# Substitutions in a minibinder against a CS1 type fimbrial subunit

The target is the CS1 type fimbrial major subunit from Candidatus Regiella insecticola.

Target sequence: MKNTMVKNKTLLASAILALTAFSSGAYAQTFSQDHTINLLARITPVVFEVKPTSDLESQYELTFNPAARTLGTVDVPFTHVNTTGKAINARLTGEAVLTDGKNNTIPLSIYYNGVEISHDSSSAVVDETTSATRGNANLKIQPVSLNQDTTPSGNYTGEVTVTFESDV

Starting binder: QKKKKKVEKTITNYPDGSTQIEIRYYLYDDDDDDEEEEERARETYYYTPEGKLRKIEFMLFLKQKKKKQ

Computed backbone of the complex, before any changes:
Amino acid sequence: MKNTMVKNKTLLASAILALTAFSSGAYAQTFSQDHTINLLARITPVVFEVKPTSDLESQYELTFNPAARTLGTVDVPFTHVNTTGKAINARLTGEAVLTDGKNNTIPLSIYYNGVEISHDSSSAVVDETTSATRGNANLKIQPVSLNQDTTPSGNYTGEVTVTFESDV
Amino acid sequence: QKKKKKVEKTITNYPDGSTQIEIRYYLYDDDDDDEEEEERARETYYYTPEGKLRKIEFMLFLKQKKKKQ
């Protein structure tokens, strides 16, 4: 009597499946399509919205005045509402700077609705109860110092990311 | 005068039932043969598995513009 005929033959398929599962990557498999999410079909109508009131077609430029050696600001008008009546909180998700791609930077201050937004913490930019009614405010982007007397000449660019959340 | 725009949307469905919608806005010159697309803004909407919007991110791409004659 020989037990050598009993072999585990399923292991090869399992090993292949494990390798293919790892190759998928978590986020790279998204497909780009025009889809509209219709939230109103299934849930109580709750509106949480923060968006620009003009098309995002403009180039967002801080104008340098060479005679005064000053750097201007960017103001982007927004509308907001949170029908839950909870506050709308905001924060930066990265540093707010312009850089010339070398070693020079111009630090920026960011405000929404007159409230300074920071990377370190979330701030209530629209107060509880006030948020339940649609309102308007500016996202303001300005240099920490308007004067650029010592800033080297160059092409300065940057990215500012503002995150908005409904308070709980 | 010649402003061309392009919008790209990406929908990501995660295994936990959450979703993400990313909208990228581009601007490029009409007569540029290189077709250099400059991303100028990005919106990202984050939905819970229950379909509630929980977070909105706005990214703005900023430039310094020198105003000379």

All structures and binding effects here are computed rather than measured, so they may be mistaken.

## The binder's fourth strand and its surroundings

The first candidate has methionine in place of Glu43, leucine in place of Phe61, aspartate in place of Leu62 and lysine in place of Gln64. It shows far poorer predicted binding, with no reliable pose, so the starting design remains the reference, the best so far. There, binder Leu62 sits among the target's Leu62, Leu98, Ile141 and Val160, and binder Gln64 rests against target Phe64, Leu71 and Tyr156. Putting charges into such hydrophobic surroundings is probably costly, though no substitution is tested alone.

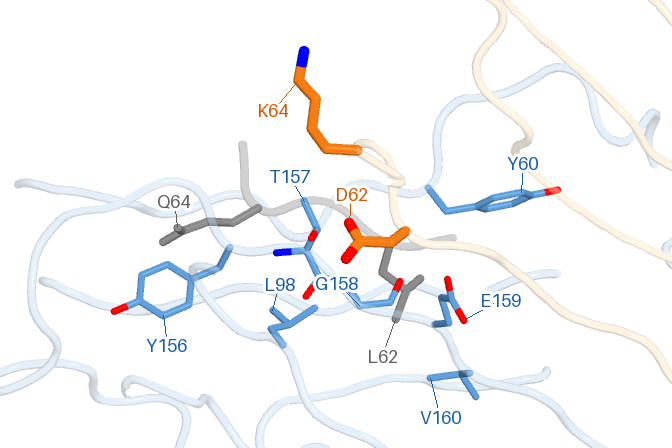
Aspartate at 62 and lysine at 64, laid onto the earlier pose near target Leu98, Tyr156 and Val160, with old side chains gray, new ones orange and target residues blue. Dashes in these pictures mark polar contacts in a single prediction; the description keeps to bonds found in a majority of the models.

Asparagine in place of Lys66 is predicted to make the binder bind better, and this becomes the reference. The lysine, at the end of the fourth strand, lies against target Phe64, which the asparagine only grazes. Binder Tyr25 and Leu27 pick up target Glu57 and Gln59, but other packing disappears, so the contacts offer no clear explanation.

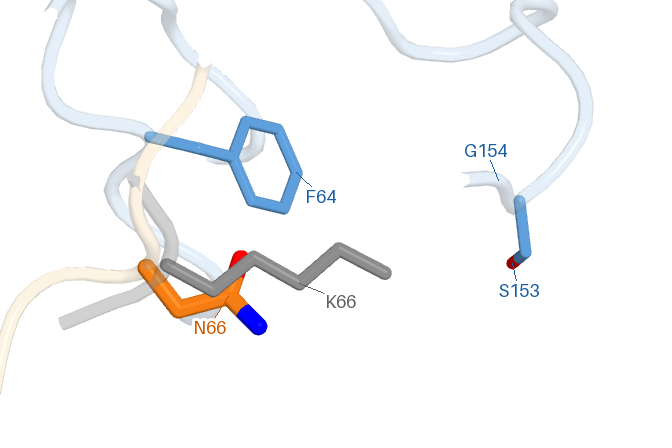
Asparagine in place of Lys66, with target Phe64, Ser153 and Gly154.

With serine in place of Lys5, the modelled binder performs like the reference, and the lysine stays. This first-strand residue forms a salt bridge with target Asp55 and touches Glu57. Serine holds neither contact and the pose shifts, which suggests the bridge is dispensable.

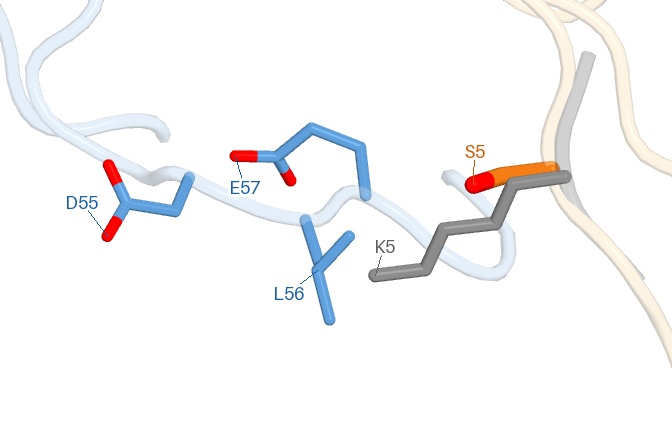
Serine in place of Lys5, with target Asp55, Leu56 and Glu57.

For alanine in place of Ile56 together with phenylalanine in place of Leu60, the predicted result is a gain, and both carry forward. Alanine gives up packing on target Phe48, Glu49 and Val50 but keeps the backbone hydrogen bond to Phe164. Where the leucine packs only against target Tyr60, phenylalanine also reaches Leu56, Val76, Phe78 and Leu139. A larger ring filling a hydrophobic pocket is the likeliest reason, although the pair is never separated.

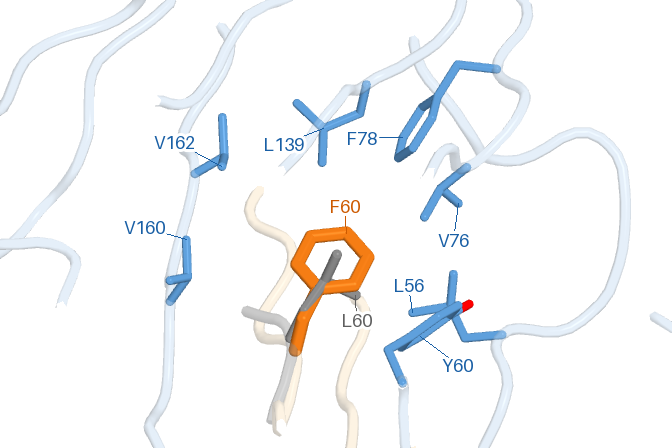
Phenylalanine in place of Leu60, with target Leu56, Tyr60, Val76, Phe78 and Leu139.

The candidate with arginine in place of Lys55 shows essentially unchanged predicted binding and is set aside. Both side chains lie against target Thr163 and Glu165, and arginine adds a salt bridge to the latter. Such bridges often bring little when they must compete with water, which may apply here.

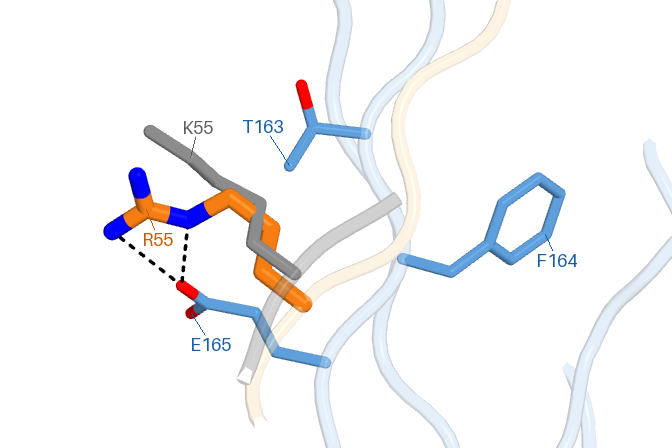
Arginine in place of Lys55, with target Thr163, Phe164 and Glu165.

Glycine in place of Ala41, glutamate in place of Lys55, leucine in place of Glu57 and valine in place of Leu62 together make predicted binding far worse. No dependable pose emerges, and all are dropped. In the reference, Ala41 touches target Leu56, and Glu57 hydrogen-bonds to target Thr163. Glycine could loosen the third strand, the new glutamate could repel target Glu165, and valine could underfill the pocket around binder position 62, but these possibilities cannot be told apart.

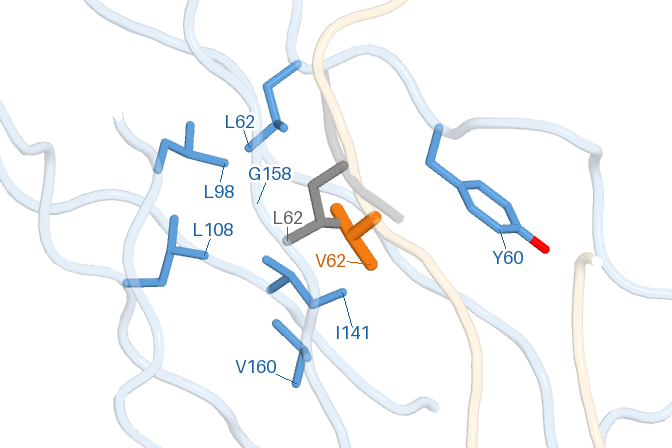
Valine in place of Leu62, with target Leu62, Leu98, Ile141 and Val160.

## Across the binder's sheet and tail

Given methionine in place of Arg42, the binder is expected to perform like the reference, which stands. Either side chain on this third strand merely brushes target Leu56, so its identity appears to matter little.

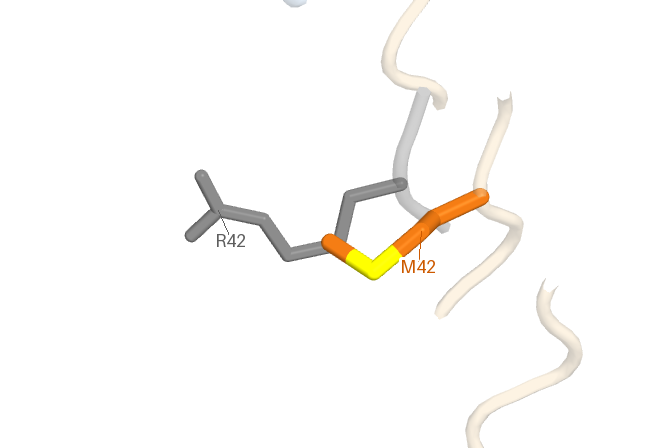
Methionine in place of Arg42, with no target residue near enough to draw.

Tyrosine in place of Asn13 with phenylalanine in place of Tyr26 comes out at predicted parity and is not adopted. Position 13 loses its packing on target Tyr27. Position 26 trades a backbone hydrogen bond to target Ser58 for packing on Asp55 and Leu56, which binder Tyr25 lets go. Much of this looks like an exchange of similar contacts.

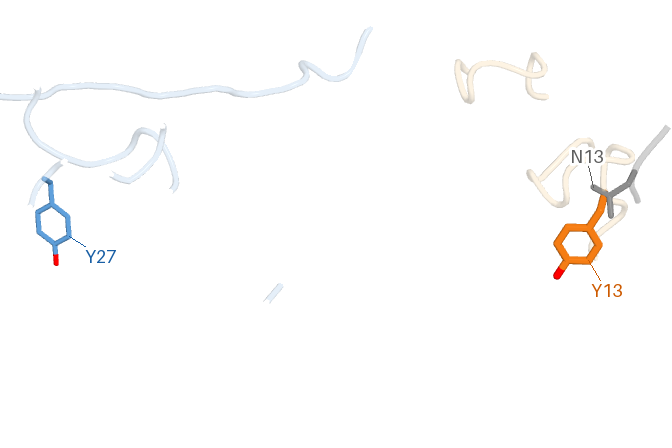
Tyrosine in place of Asn13, with target Tyr27.

The candidate with tyrosine in place of Lys65 shows about the same computed binding, so lysine remains. The lysine makes a salt bridge with target Glu61 and backbone hydrogen bonds with target Leu62 and Phe64. Tyrosine instead lies against target Gly154 and Asn155, suggesting that this end of the binder has more than one comparable way to settle.

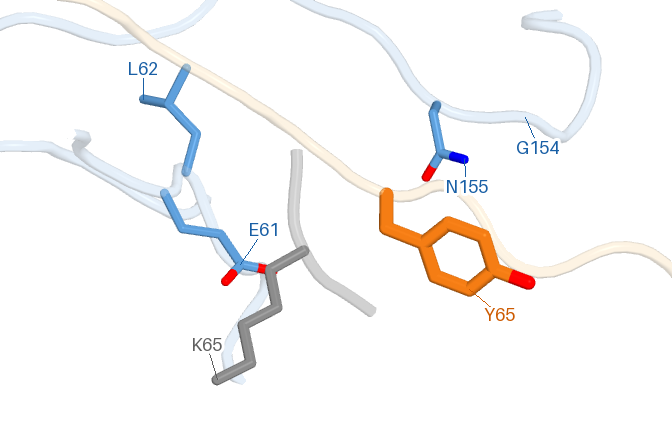
Tyrosine in place of Lys65, with target Glu61, Leu62, Gly154 and Asn155.

Lysine in place of Val7, phenylalanine in place of Tyr26, tryptophan in place of Met59 and glutamate in place of Lys67 are together predicted to improve binding, giving a new reference. Lys7 forms a salt bridge with target Asp55, where valine has no lasting contact. Trp59 adds a hydrogen bond to the packing that methionine makes on target Glu159. In the tail, Glu67 keeps its hold on target Thr63 and Phe64 and gains a hydrogen bond to Asn65. Phe26 simply retains the backbone bond to target Ser58. The added polar partnerships plausibly help, but none can be credited individually.

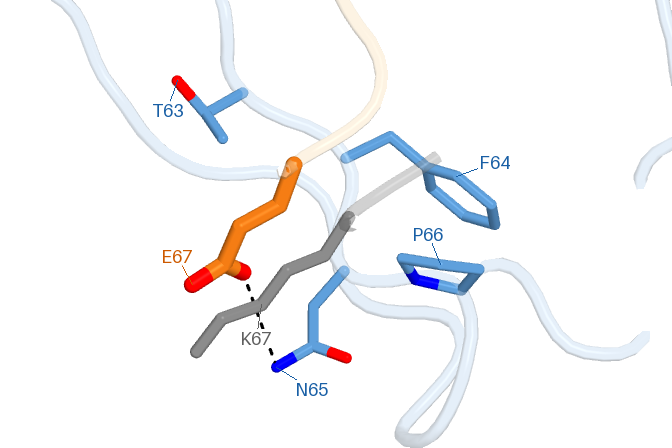
Glutamate in place of Lys67, with target Thr63, Phe64, Asn65 and Pro66.

## The first strand and the rest of the sheet

With tyrosine in place of Glu8 and proline in place of Tyr14, the model performs like the reference, and neither is kept. Position 8 has no persistent contact either way, while proline loses the tyrosine's packing on target Ala26. The pose shifts and binder Asn13 releases target Tyr27, so the far end of the first strand seems to contribute little.

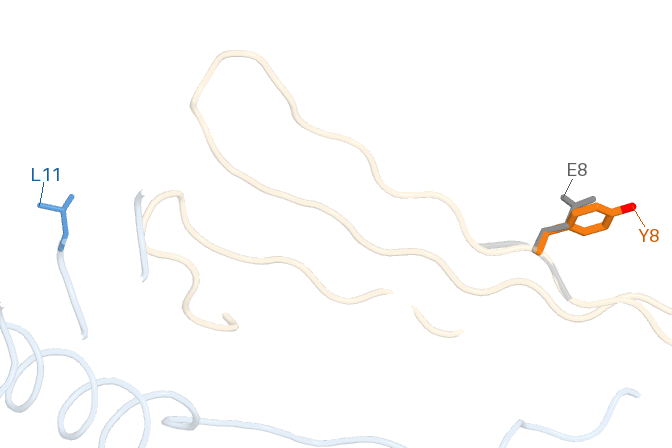
Tyrosine in place of Glu8, with target Leu11.

For glutamine in place of Glu22, the prediction is again parity, and the reference holds. Neither side chain on the second strand engages the target steadily. The pose moves, and binder Ile11 and Asn13 lose contacts with target Phe31 and Tyr27 at no apparent cost.

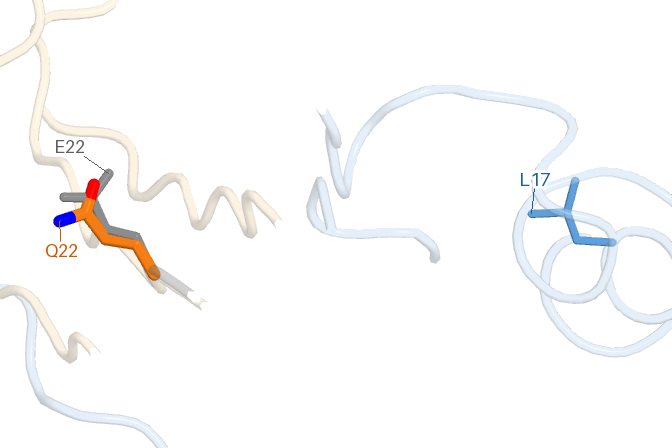
Glutamine in place of Glu22, with target Leu17.

The candidate with isoleucine in place of Leu62 shows unchanged predicted binding, and leucine is retained. Isoleucine keeps the packing on target Leu62, Leu98 and Ile141 and the backbone bond to Gly158, losing only Val160. This pocket apparently accepts another hydrophobic shape of the same size. Smaller valine and charged aspartate appear only in combinations, so their own effects remain uncertain.

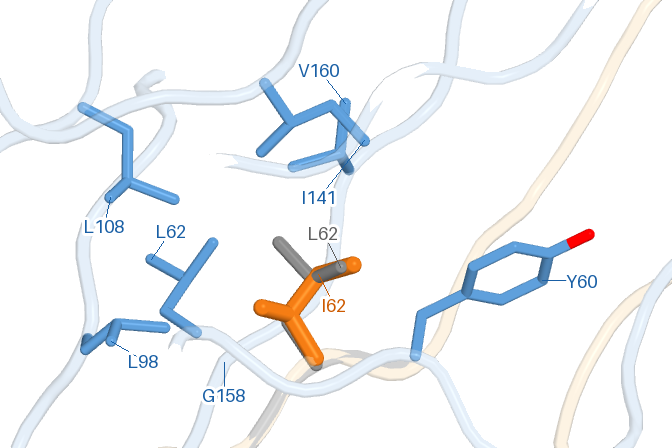
Isoleucine in place of Leu62, with target Leu62, Leu98, Ile141 and Val160.

Threonine in place of Ile11 and histidine in place of Glu43 are predicted to make the binder bind far worse, and both are discarded. Ile11 pairs its backbone with target Gln29 and packs on Phe31, whereas threonine does neither. His43 keeps the glutamate's contact with target Pro52 but loses Leu56, and in the shifted pose binder Lys7 leaves target Asp55. The first strand may be losing its register, or Glu43 may matter, since it is also replaced in the first candidate.

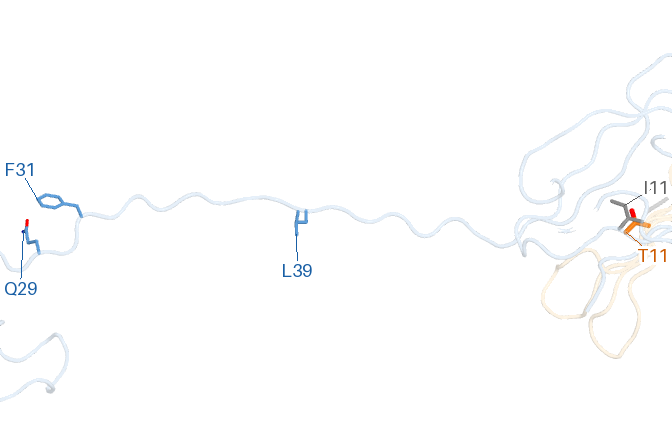
Threonine in place of Ile11, with target Gln29, Phe31 and Leu39.

Carrying leucine in place of Lys9 and tyrosine in place of Leu53, the binder underperforms the reference in the prediction and goes no further. Leu9 preserves the backbone bond to target Phe31 and adds packing on Phe31 and Ile37. In the loop before the fourth strand, however, Tyr53 abandons the leucine's contact with target Phe48 and only skims Glu165. Losing that hydrophobic contact may outweigh the additions, though neither substitution is isolated.

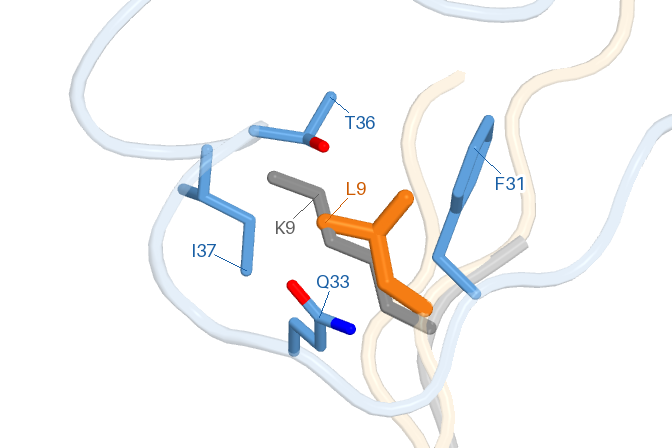
Leucine in place of Lys9, with target Phe31, Gln33, Thr36 and Ile37.

## Along the fourth strand and its neighbors

Threonine in place of Arg54 gives predicted parity, so arginine stays. Both make only glancing contact with target Phe48, Phe164 and Glu165, consistent with a tolerant position at the start of the strand.

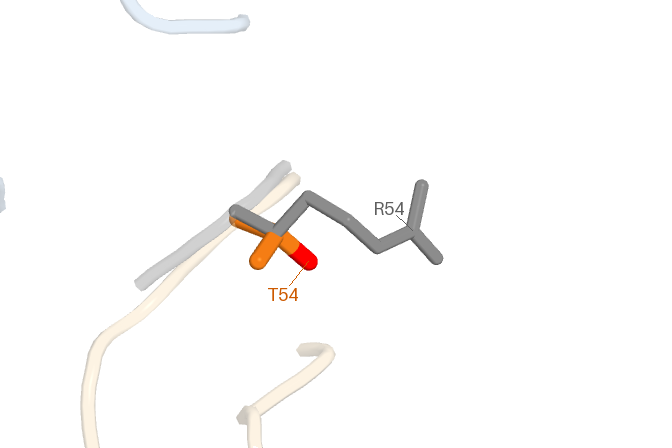
Threonine in place of Arg54, with no target residue near enough to draw.

The candidate with lysine in place of Tyr14, methionine in place of Leu53, threonine in place of Lys55 and isoleucine in place of Phe61 shows much the same modelled binding and is not taken up. Flexible Met53 keeps target Phe48 and adds Glu49, while Thr55 hydrogen-bonds to target Glu165. Lys14 loses target Ala26, and Ile61 swaps packing on target Thr157 for a backbone bond to Tyr60. The pose shifts, and gains and losses may cancel.

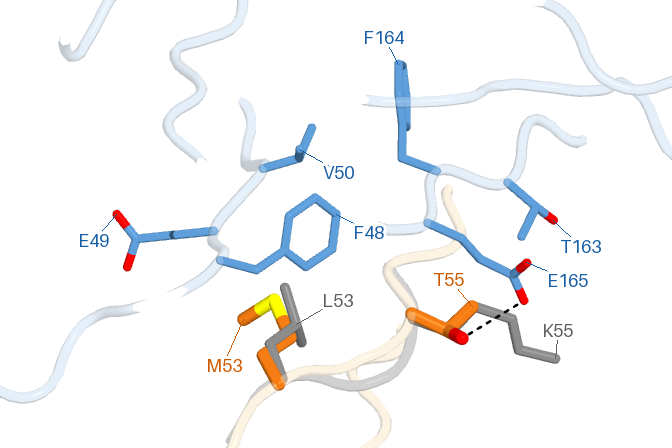
Threonine in place of Lys55 and methionine in place of Leu53, with target Phe48, Glu49, Thr163 and Glu165.

Tyrosine in place of Asn13, phenylalanine in place of Arg24, aspartate in place of Glu38 and tyrosine in place of Phe61 make predicted binding worse, leaving the reference in place. Tyr61 keeps target Thr157 and adds Gln59 and a backbone bond to Tyr60. Tyr13 loses both packing and backbone pairing with target Tyr27, while positions 24 and 38 have little or no contact before or after. The pose shifts, but the cause is unclear, because Tyr13 also occurs in an earlier candidate with no predicted loss.

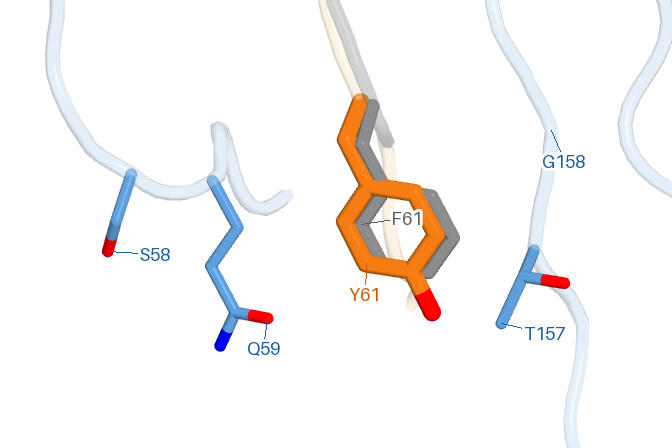
Tyrosine in place of Phe61, with target Ser58, Gln59, Thr157 and Gly158.

## What this target wants from a binder

The best design overall carries Lys7, Phe26, Ala56, Trp59, Phe60, Asn66 and Glu67. It is predicted to bind far better than the start, with a confidently modelled interface.

Final binder: QKKKKKKEKTITNYPDGSTQIEIRYFLYDDDDDDEEEEERARETYYYTPEGKLRKAEFWFFLKQKNEKQ

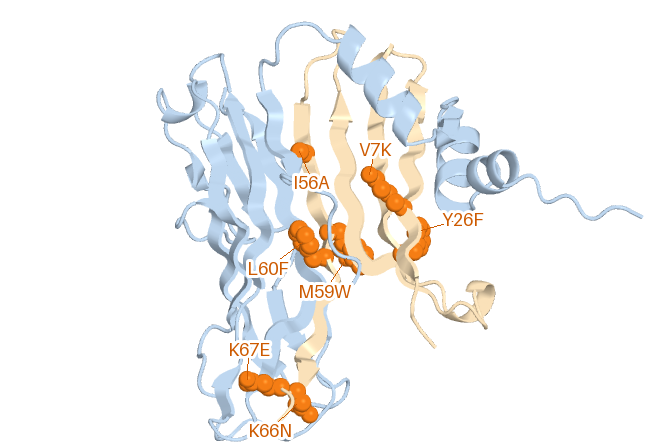
The whole final complex, with the target pale blue, the binder pale orange and side chains that differ from the start as orange spheres.

The predictions favor a binder whose fourth strand pairs its backbone with the target from Tyr156 to Phe164 and turns alternate side chains into a hydrophobic groove. Binder Phe58 meets target Val50, Phe78 and Phe164. Position 60 appears to suit an aromatic ring reaching target Val76 and Leu139, and position 62 takes leucine or isoleucine. Binder Gln64 continues the row, while alanine suffices at 56 alongside Phe60.

Around that core, the favored design keeps a flexible hydrophobic residue at 53 against target Phe48, Ile11 against target Phe31, and Glu43 beside target Pro52 and Leu56. It prefers asparagine to lysine at 66. As a group, it also favors Lys7, Trp59 and Glu67 as polar partners for target Asp55, Glu159 and Asn65. Binder positions 5, 22, 42 and 54 tolerate the replacements tried.

The predictions argue against charge at binder positions 62 and 64, a smaller residue at 62, glutamate at 55, tyrosine at 53, and replacing Ile11 or Glu43. Each of these cautions comes from combined substitutions and is therefore tentative.